Substitutions in a minibinder against a Streptomyces extradiol dioxygenase

The starting design was a 92-residue minibinder that sat with its sixth strand paired along a strand of its target, an extradiol dioxygenase from Streptomyces. All structures and binding effects described here were inferred by computation, and none was observed experimentally.

Target sequence (possibly one domain of the enzyme): MLVLDCAEPEPVAEFYAKLIGAELPDQRGMELIEITGRHGTRMAFRRDHGAAPPAWPRPDDSQQAHLHLVVPKDRMDDVERQVIDYGGRPMESQRSESGEQLRLFSDPAGHPFALRSV

Starting binder: GVRYRDHVVRLRVSRSLRVAAVEADGRPVPATIDTRPDPDDPGPDGDQDITVRARVPATARRLTVILRDPADNQIVLNTYPDHPEAEFDLAR

Here is the predicted structure of the unmutated complex.
Amino acid sequence: MLVLDCAEPEPVAEFYAKLIGAELPDQRGMELIEITGRHGTRMAFRRDHGAAPPAWPRPDDSQQAHLHLVVPKDRMDDVERQVIDYGGRPMESQRSESGEQLRLFSDPAGHPFALRSV
Amino acid sequence: GVRYRDHVVRLRVSRSLRVAAVEADGRPVPATIDTRPDPDDPGPDGDQDITVRARVPATARRLTVILRDPADNQIVLNTYPDHPEAEFDLAR
């Protein structure tokens, strides 16, 4: 599953749980919080005091992993509004030439992710 | 012609994930995918080892492996093909 390293994983887990329709387990203070969305997407959030989010989409030579949430094309605006309401932030790079199909965001801890239309 | 290099991406992931695409700089590349379930971790959510062997243009700046989950959401794994091998551990 996708694992995100977070200085404070509890609020990050809550953010993604709302997006993927997962129940948030009672894992306060645990080193690892796992969530499972109602359609089978799984994510984990590992406590790491030194964590920094990856630089992507800015170029660097590090490896990274991030989520692309697949959204019906007619739902993109509604889901974007939900992302912002939950504490996500749109990224300026979302105005790419293919921006209609991909919208980039950062989560409340600064991790990048995207909405991808179908 | 274009020169190619072989690159290997080793993945440890849930058996619920599958490789959906392998791309260099956003363009599909030839790849073979070898999957070996972990015999000590049985069940539908147990782990598997996937080896992706890709032929990548020598000028490529990024190699991307796209995984698809049961919800059709994607985990996008980016690495730089400066190194002949990369590893991602997504089993936890």
């Amino acid at each position: 599953m996708l694992v995100l390293d977070c200085a404070e994983p509890e609020p990050v887990a809550e953010f993604y749980a709302k997006l993927i329709g997962a129940e948030l387990p009672d894992q306060r203070g645990m080193e690892l919080i796992e969530i499972t969305g109602r359609h089978g997407t799984r994510m984990a959030f590992r406590r790491d005091h030194g964590a920094a989010p990856p630089a992507w989409p800015r170029p660097d030579d590090s490896q990274q992993a991030h989520l692309h949430l697949v959204v019906p094309k007619d739902r993109m605006d509604d889901v974007e509004r939900q992302v912002i309401d939950y504490g996500g932030r749109p990224m300026e790079s979302q105005r790419s030439e293919s921006g209609e199909q991909l919208r980039l965001f950062s989560d409340p801890a600064g991790h990048p992710f995207a909405l991808r239309s179908v | 012609g274009v020169r190619y290099r072989d690159h290997v991406v080793r993945l440890r992931v849930s058996r619920s994930l599958r490789v959906a695409a392998v791309e260099a700089d956003g363009r599909p590349v030839p790849a073979t995918i070898d999957t070996r379930p972990d015999p000590d971790d049985p069940g539908p959510d147990g782990d598997q080892d996937i080896t992706v062997r890709a032929r990548v243009p020598a000028t490529a700046r990024r190699l991307t492996v796209i995984l698809r989950d049961p919800a059709d959401n994607q985990i996008v794994l980016n690495t730089y093909p400066d190194h002949p091998e990369a590893e991602f551990d997504l089993a936890r």

Binder Gln74, Val76 and Asn78 made backbone hydrogen bonds with target His68, His66 and Gln64, respectively. Between them, binder Ile75 and Leu77 rested against target Leu2 and Ala65. At one end of this pairing, binder Asp69 and Asn73 hydrogen bonded to target Thr41, and binder Ala71 made a backbone bond with target His39. At the other, binder Tyr80 lay on the target's Asp60 to Ser62 loop. Binder Glu87 and Phe88 met target Gln63, and the backbone of binder Leu90 bonded to that of target Met1. Each design was compared with its parent, the best design up to that point.

A71V/L77E/E87L was predicted to be strongly deleterious. The complex could not be modelled with confidence, so only the old contacts offered clues. L77E put a carboxylate where leucine had covered target Ala65, and burying a charge beside a methyl group is usually costly. The substitutions next to target His39 and Gln63 may also have contributed.

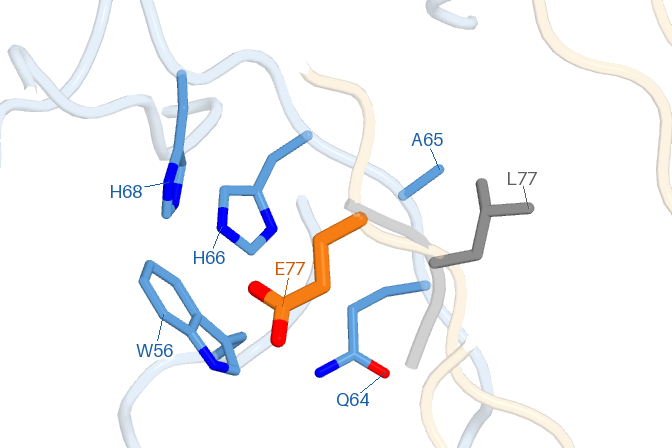
L77E laid onto the parent's pose near target Gln64, Ala65 and His66, with the old side chain gray, the new one orange and target residues blue. The close-ups each come from a single predicted structure, whose polar contacts are dashed; the text counts only contacts that most of the models share.

A71G/N73H was inferior to the parent by the score. Binder Gly71 kept the backbone bond to target His39 but had no side chain to rest against it. Binder His73 still reached target Leu69 and the Val70 backbone, yet it lay against Thr41 without the hydrogen bond that asparagine had made. Either loss could have weakened this end of the interface.

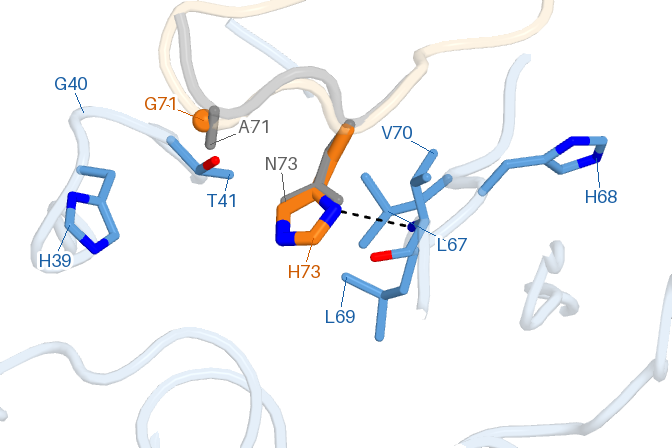
N73H and A71G with target His39, Thr41, Leu69 and Val70.

S14D/P37L/D72G was expected to help, and this design became the parent. In the binder's first strand, Ser14 had only grazed target Arg42, whereas Asp14 formed a salt bridge with it and hydrogen bonded to the target Met1 backbone. Binder position 37 had no lasting target contact, and position 72 stayed at the fringe of target Val70. Elsewhere, binder Ile75 gained contact with target Met1, and binder Asn78 added a hydrogen bond to target Gln64. The new charge pair was the likeliest explanation, although it was not tested alone.

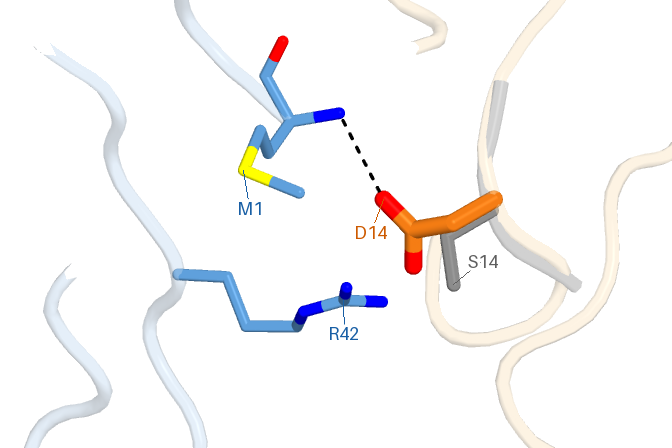
S14D with target Met1 and Arg42.

R62Y/G72W was expected to hurt. Binder Tyr62, in a loop previously clear of the target, only skimmed target Arg58 to Asp60, and binder Trp72 engaged target Val70 no more than glycine had. Two large rings thus added almost no interface, while binder Ile75 lost touch with target Met1. Removing a glycine may also have strained the turn leading into the sixth strand.

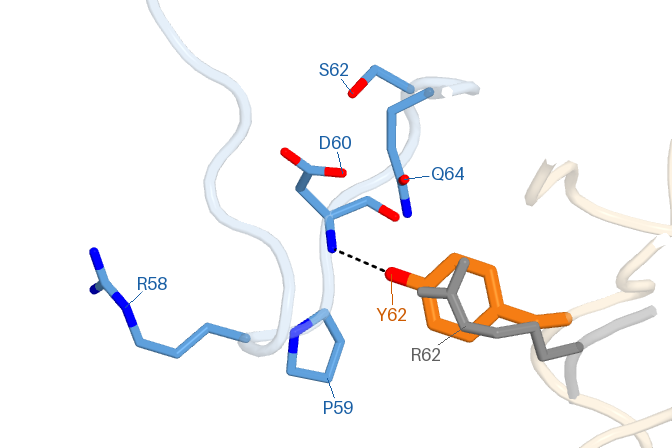
R62Y with target Arg58, Pro59 and Asp60.

By the score, G72Y/N73Q/N78I was far inferior, and no reliable binding arrangement emerged. Glutamine lengthened the binder side chain that had fitted between target Thr41 and Val70. Isoleucine removed the amide beside target Gln64, and tyrosine again put bulk at binder position 72. With both ends of the paired strand altered, the cause could not be assigned.

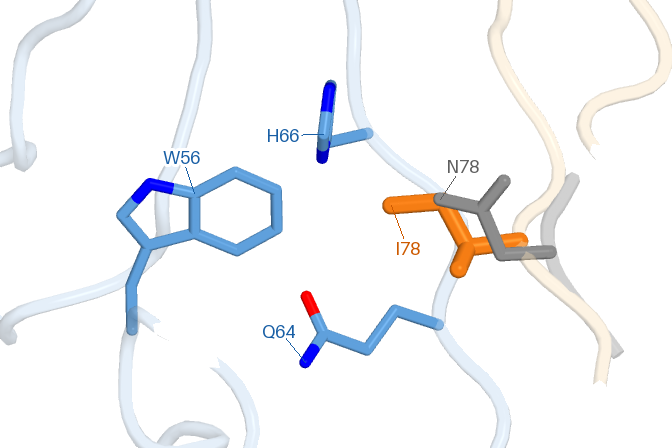
N78I with target Trp56, Gln64 and His66.

The prediction for Q74V/F88N was deleterious. Binder Val74 preserved the backbone pairing with target His68 and added side-chain contact with it. Binder Asn88, in the seventh strand, hydrogen bonded to target Gln63, as did binder Thr79. These gains did not explain the result. The loss of the phenyl ring, or of the contact between binder Ile75 and target Met1, may have outweighed them.

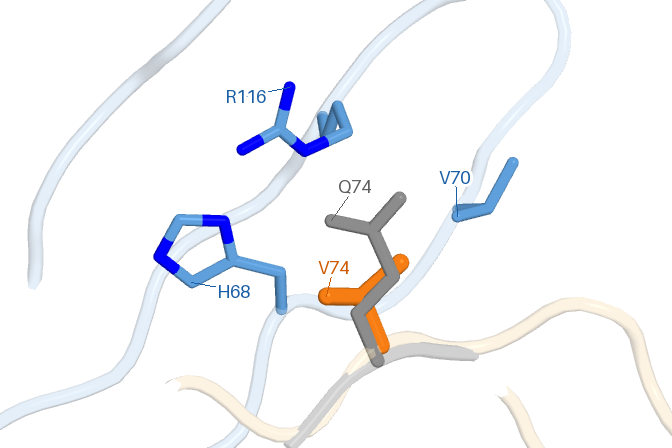
Q74V with target His68, Val70 and Arg116.

P70A/N78D/L90I was expected to hurt considerably. Binder Asp78 kept its backbone pairing with target Gln64 but lost the other contacts with that residue. Binder Ile90 no longer bonded to the target Met1 backbone. Proline at binder position 70 had hardly met the target, but it may have held its loop in shape, since neighboring Ala71 lost its bond to target His39.

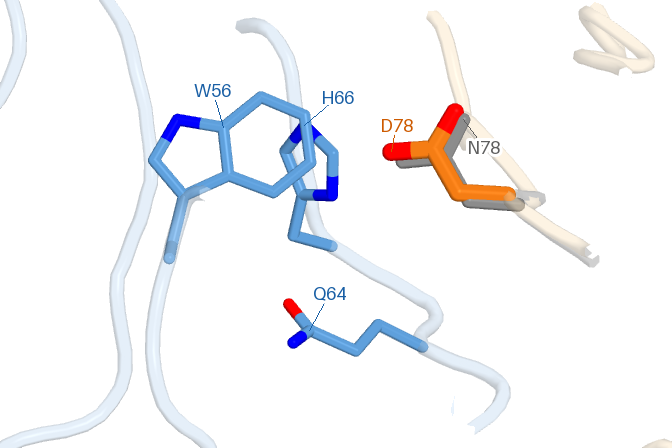
N78D with target Trp56, Gln64 and His66.

G72A/F88M/R92Y scored as markedly inferior. In the parent, the binder's terminal Arg92 lay on target Met1 and formed a salt bridge with target Glu34. Tyrosine, which could not supply that charge, settled on target Leu32 instead. Binder Met88 moved from target Gln63 to Ala65, while Ala72 remained peripheral. Binder Ala71 and Asn78 each lost a hydrogen bond, suggesting that the disturbance extended across the interface.

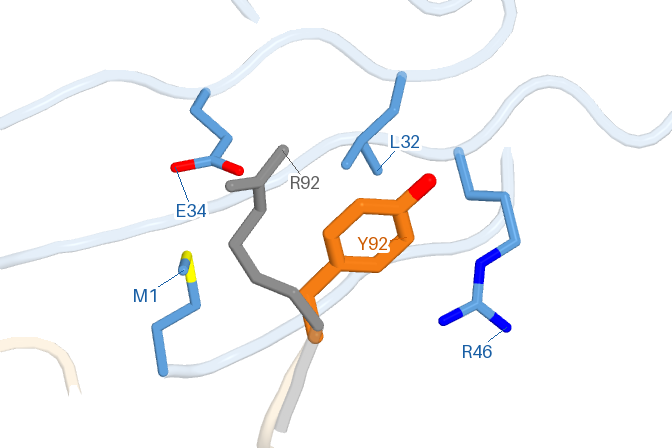
R92Y with target Met1, Leu32 and Glu34.

A strongly deleterious effect was predicted for D69N/Q74G/L90A, and the binder shifted on the target. Binder Asn69 bonded to the target His39 backbone instead of Thr41, and binder Ala71 lost its own bond to His39. Binder Gly74 still paired with target His68, although glycine generally destabilizes strands. Binder Ala90 lost the backbone bond to target Met1, perhaps because the larger leucine had held that segment in place.

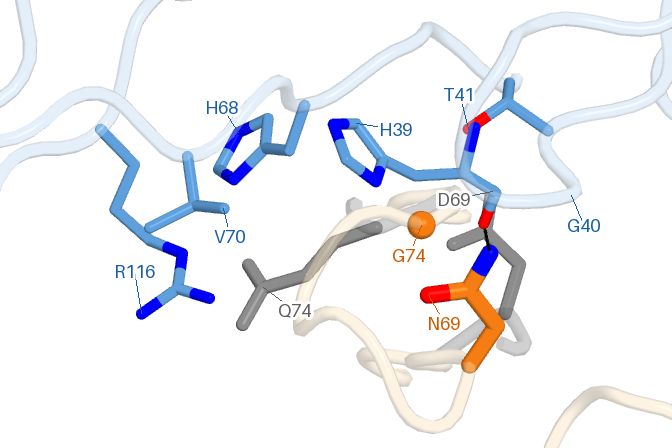
Q74G and D69N with target His39, Thr41, His68 and Arg116.

V76Y/L77I, in the middle of the paired strand, was inferior by the score. Binder Tyr76 retained valine's contacts with target His66 and His68 and added a hydrogen bond to target Arg116. Binder Ile77, however, fell away from target Ala65, and hydrogen bonds to target Gln63 and Gln64 disappeared. Isoleucine branches closer to the backbone than leucine, which may have spoiled the fit despite its similar hydrophobicity.

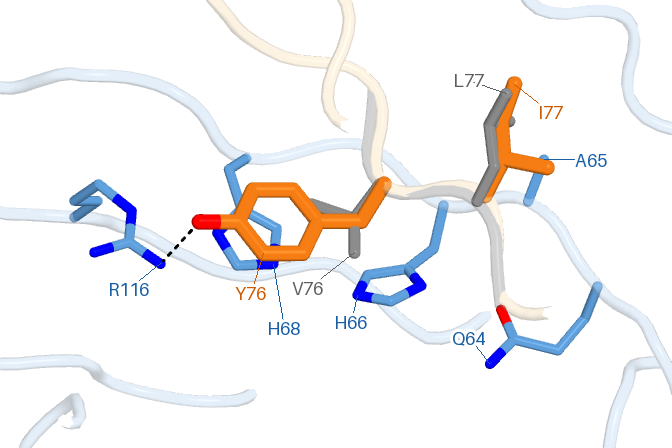
V76Y and L77I with target Ala65, His66, His68 and Arg116.

L63N/E87Y was predicted to be neutral, and the parent was retained. Binder position 63 had no persistent target contact with either side chain. Binder position 87 bonded to target Gln63 through its backbone, which tyrosine could do as well as glutamate. Binder Tyr80 gained contact with target Ser62 and Gln63 without evident benefit.

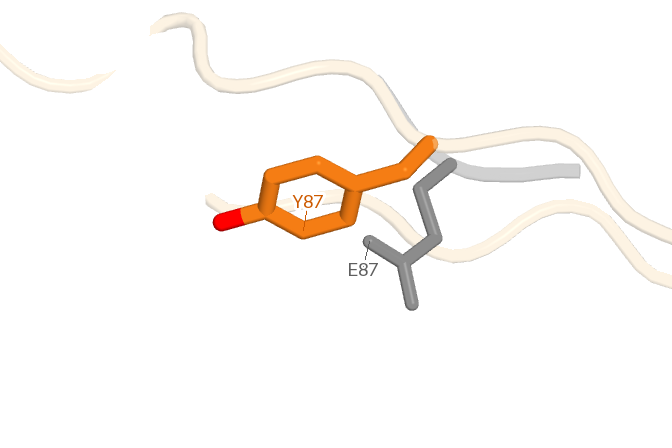
E87Y, with no target residue close enough to be drawn.

V76Q/F88N/L90W was expected to hurt. Binder Gln76 hydrogen bonded to target His68 but gave up side-chain packing on His66, and binder Asn88 scarcely reached target Gln63. Binder Trp90 lay on target Leu2 and Ala65 and paired with the Val3 backbone, while binder Arg92 took over the backbone bond to target Met1. This rearrangement of the tail apparently did not offset the losses, which included binder Asn78's packing on target Gln64.

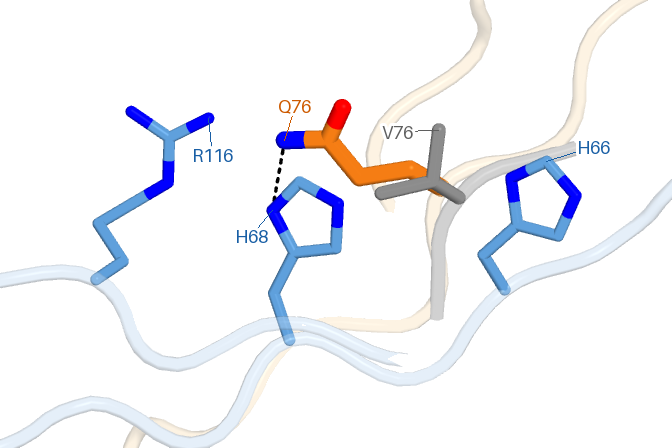
V76Q with target His66, His68 and Arg116.

For L17W/N73D, the predicted effect was deleterious. Binder Trp17, in a loop, only brushed target Met1, as leucine had. Binder Asp73 reproduced asparagine's contacts, but nearby Asp69 let go of target Thr41 and Ala71 lost its bond to target His39. One possible reason was repulsion between the two binder carboxylates converging on the same threonine.

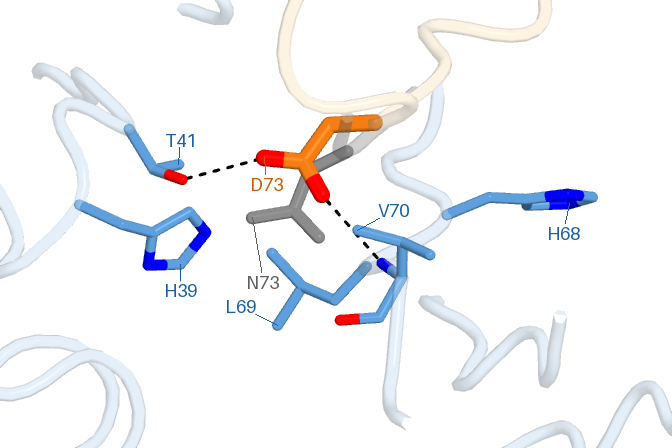
N73D with target His39, Thr41, Leu69 and Val70.

N73L/V76I/R92F was greatly inferior by the score and gave no trustworthy model of the complex. Leucine resembled binder Asn73 in size but could not make its side-chain hydrogen bonds, and phenylalanine could not replace the salt bridge to target Glu34. V76I, over the target's two strand histidines, was chemically milder, but its effect could not be separated.

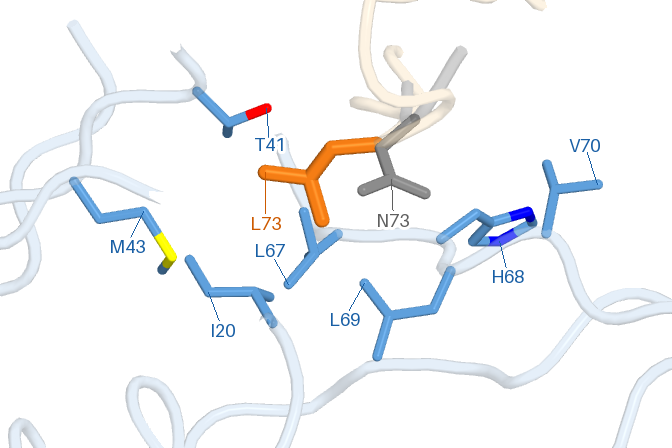
N73L with target Thr41, Leu69 and Val70.

N73K/L90I was expected to hurt severely, and again the binder could not be placed with confidence. Lysine introduced a long, charged side chain where a compact amide had sat against target Thr41 and Leu69. L90I had previously accompanied loss of the backbone bond to target Met1, so both substitutions were plausible causes.

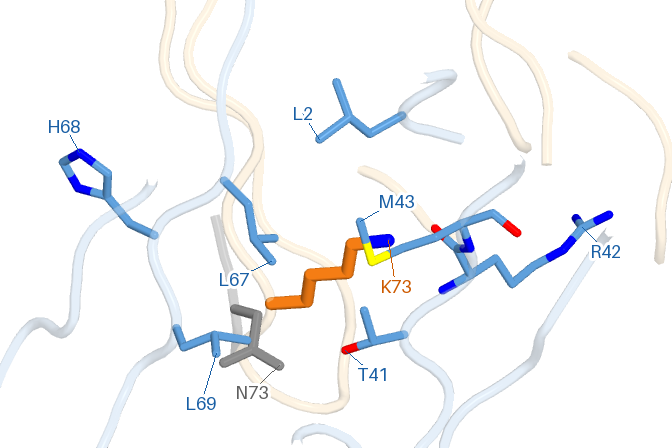
N73K laid onto the parent's pose near target Thr41, Leu67 and Leu69.

V13T/Q74E was predicted to be beneficial and was carried forward. Binder Val13 had made no stable target contact, whereas Thr13, similar in shape but bearing a hydroxyl, hydrogen bonded to the target Met1 backbone. Binder Glu74 kept the strand pairing, added a hydrogen bond to target His68, rested on Val70 and formed a salt bridge with Arg116. Both substitutions supplied complementary polar groups, so either or both could have produced the gain.

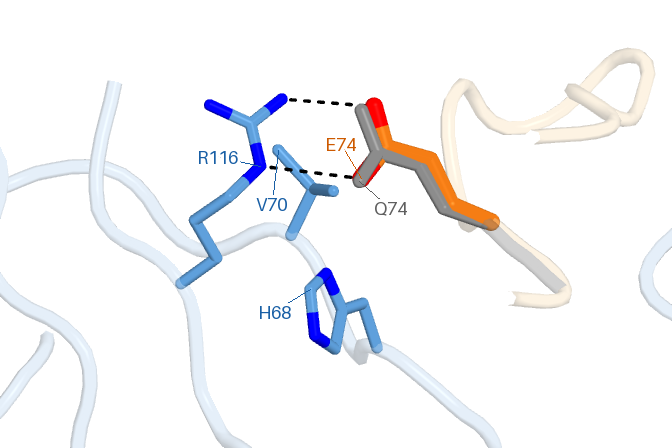
Q74E with target His68, Val70 and Arg116.

That design, carrying V13T/S14D/P37L/D72G/Q74E relative to the start, was the best overall. It was superior to the starting design by the score, and its interface was predicted with confidence. Two like-charge approaches remained, binder Arg68 near target Arg116 and binder Arg92 near target Arg42.

Final binder: GVRYRDHVVRLRTDRSLRVAAVEADGRPVPATIDTRLDPDDPGPDGDQDITVRARVPATARRLTVILRDPAGNEIVLNTYPDHPEAEFDLAR

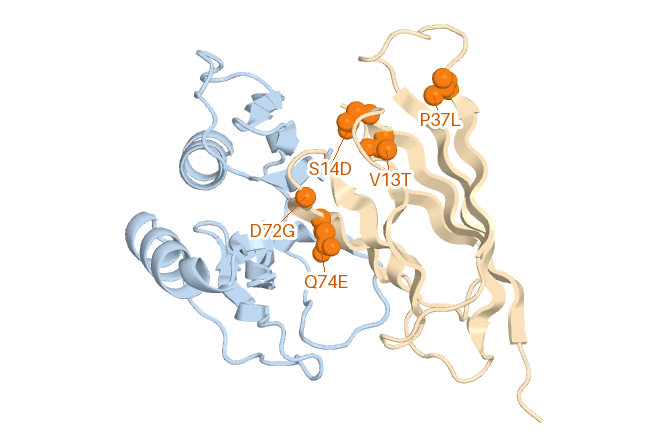
The whole final complex, with the target pale blue, the binder pale orange and side chains that differ from the start as orange spheres.

Overall, the predictions favored a binder whose positions 74, 76 and 78 paired with the target strand from Gln64 to His68, with Ile75 and Leu77 providing nonpolar cover for target Leu2 and Ala65. Around that core they favored complementary charges: binder Asp14 for target Arg42, Glu74 for Arg116 and Arg92 for Glu34. Short polar side chains suited the flanks, with binder Thr13 at target Met1, Asp69 and Asn73 at Thr41, and Asn78 at Gln64.

Because substitutions always came in groups, the cautions for single positions remained inferences. Every design that replaced binder Asn73 or Leu90 was inferior, as were those that replaced Val76, Leu77, Asn78, Phe88 or Arg92, or enlarged Gly72. The predictions argued against adding bulky rings at the rim, placing a charge against target Ala65, or trading close packing for an extra hydrogen bond.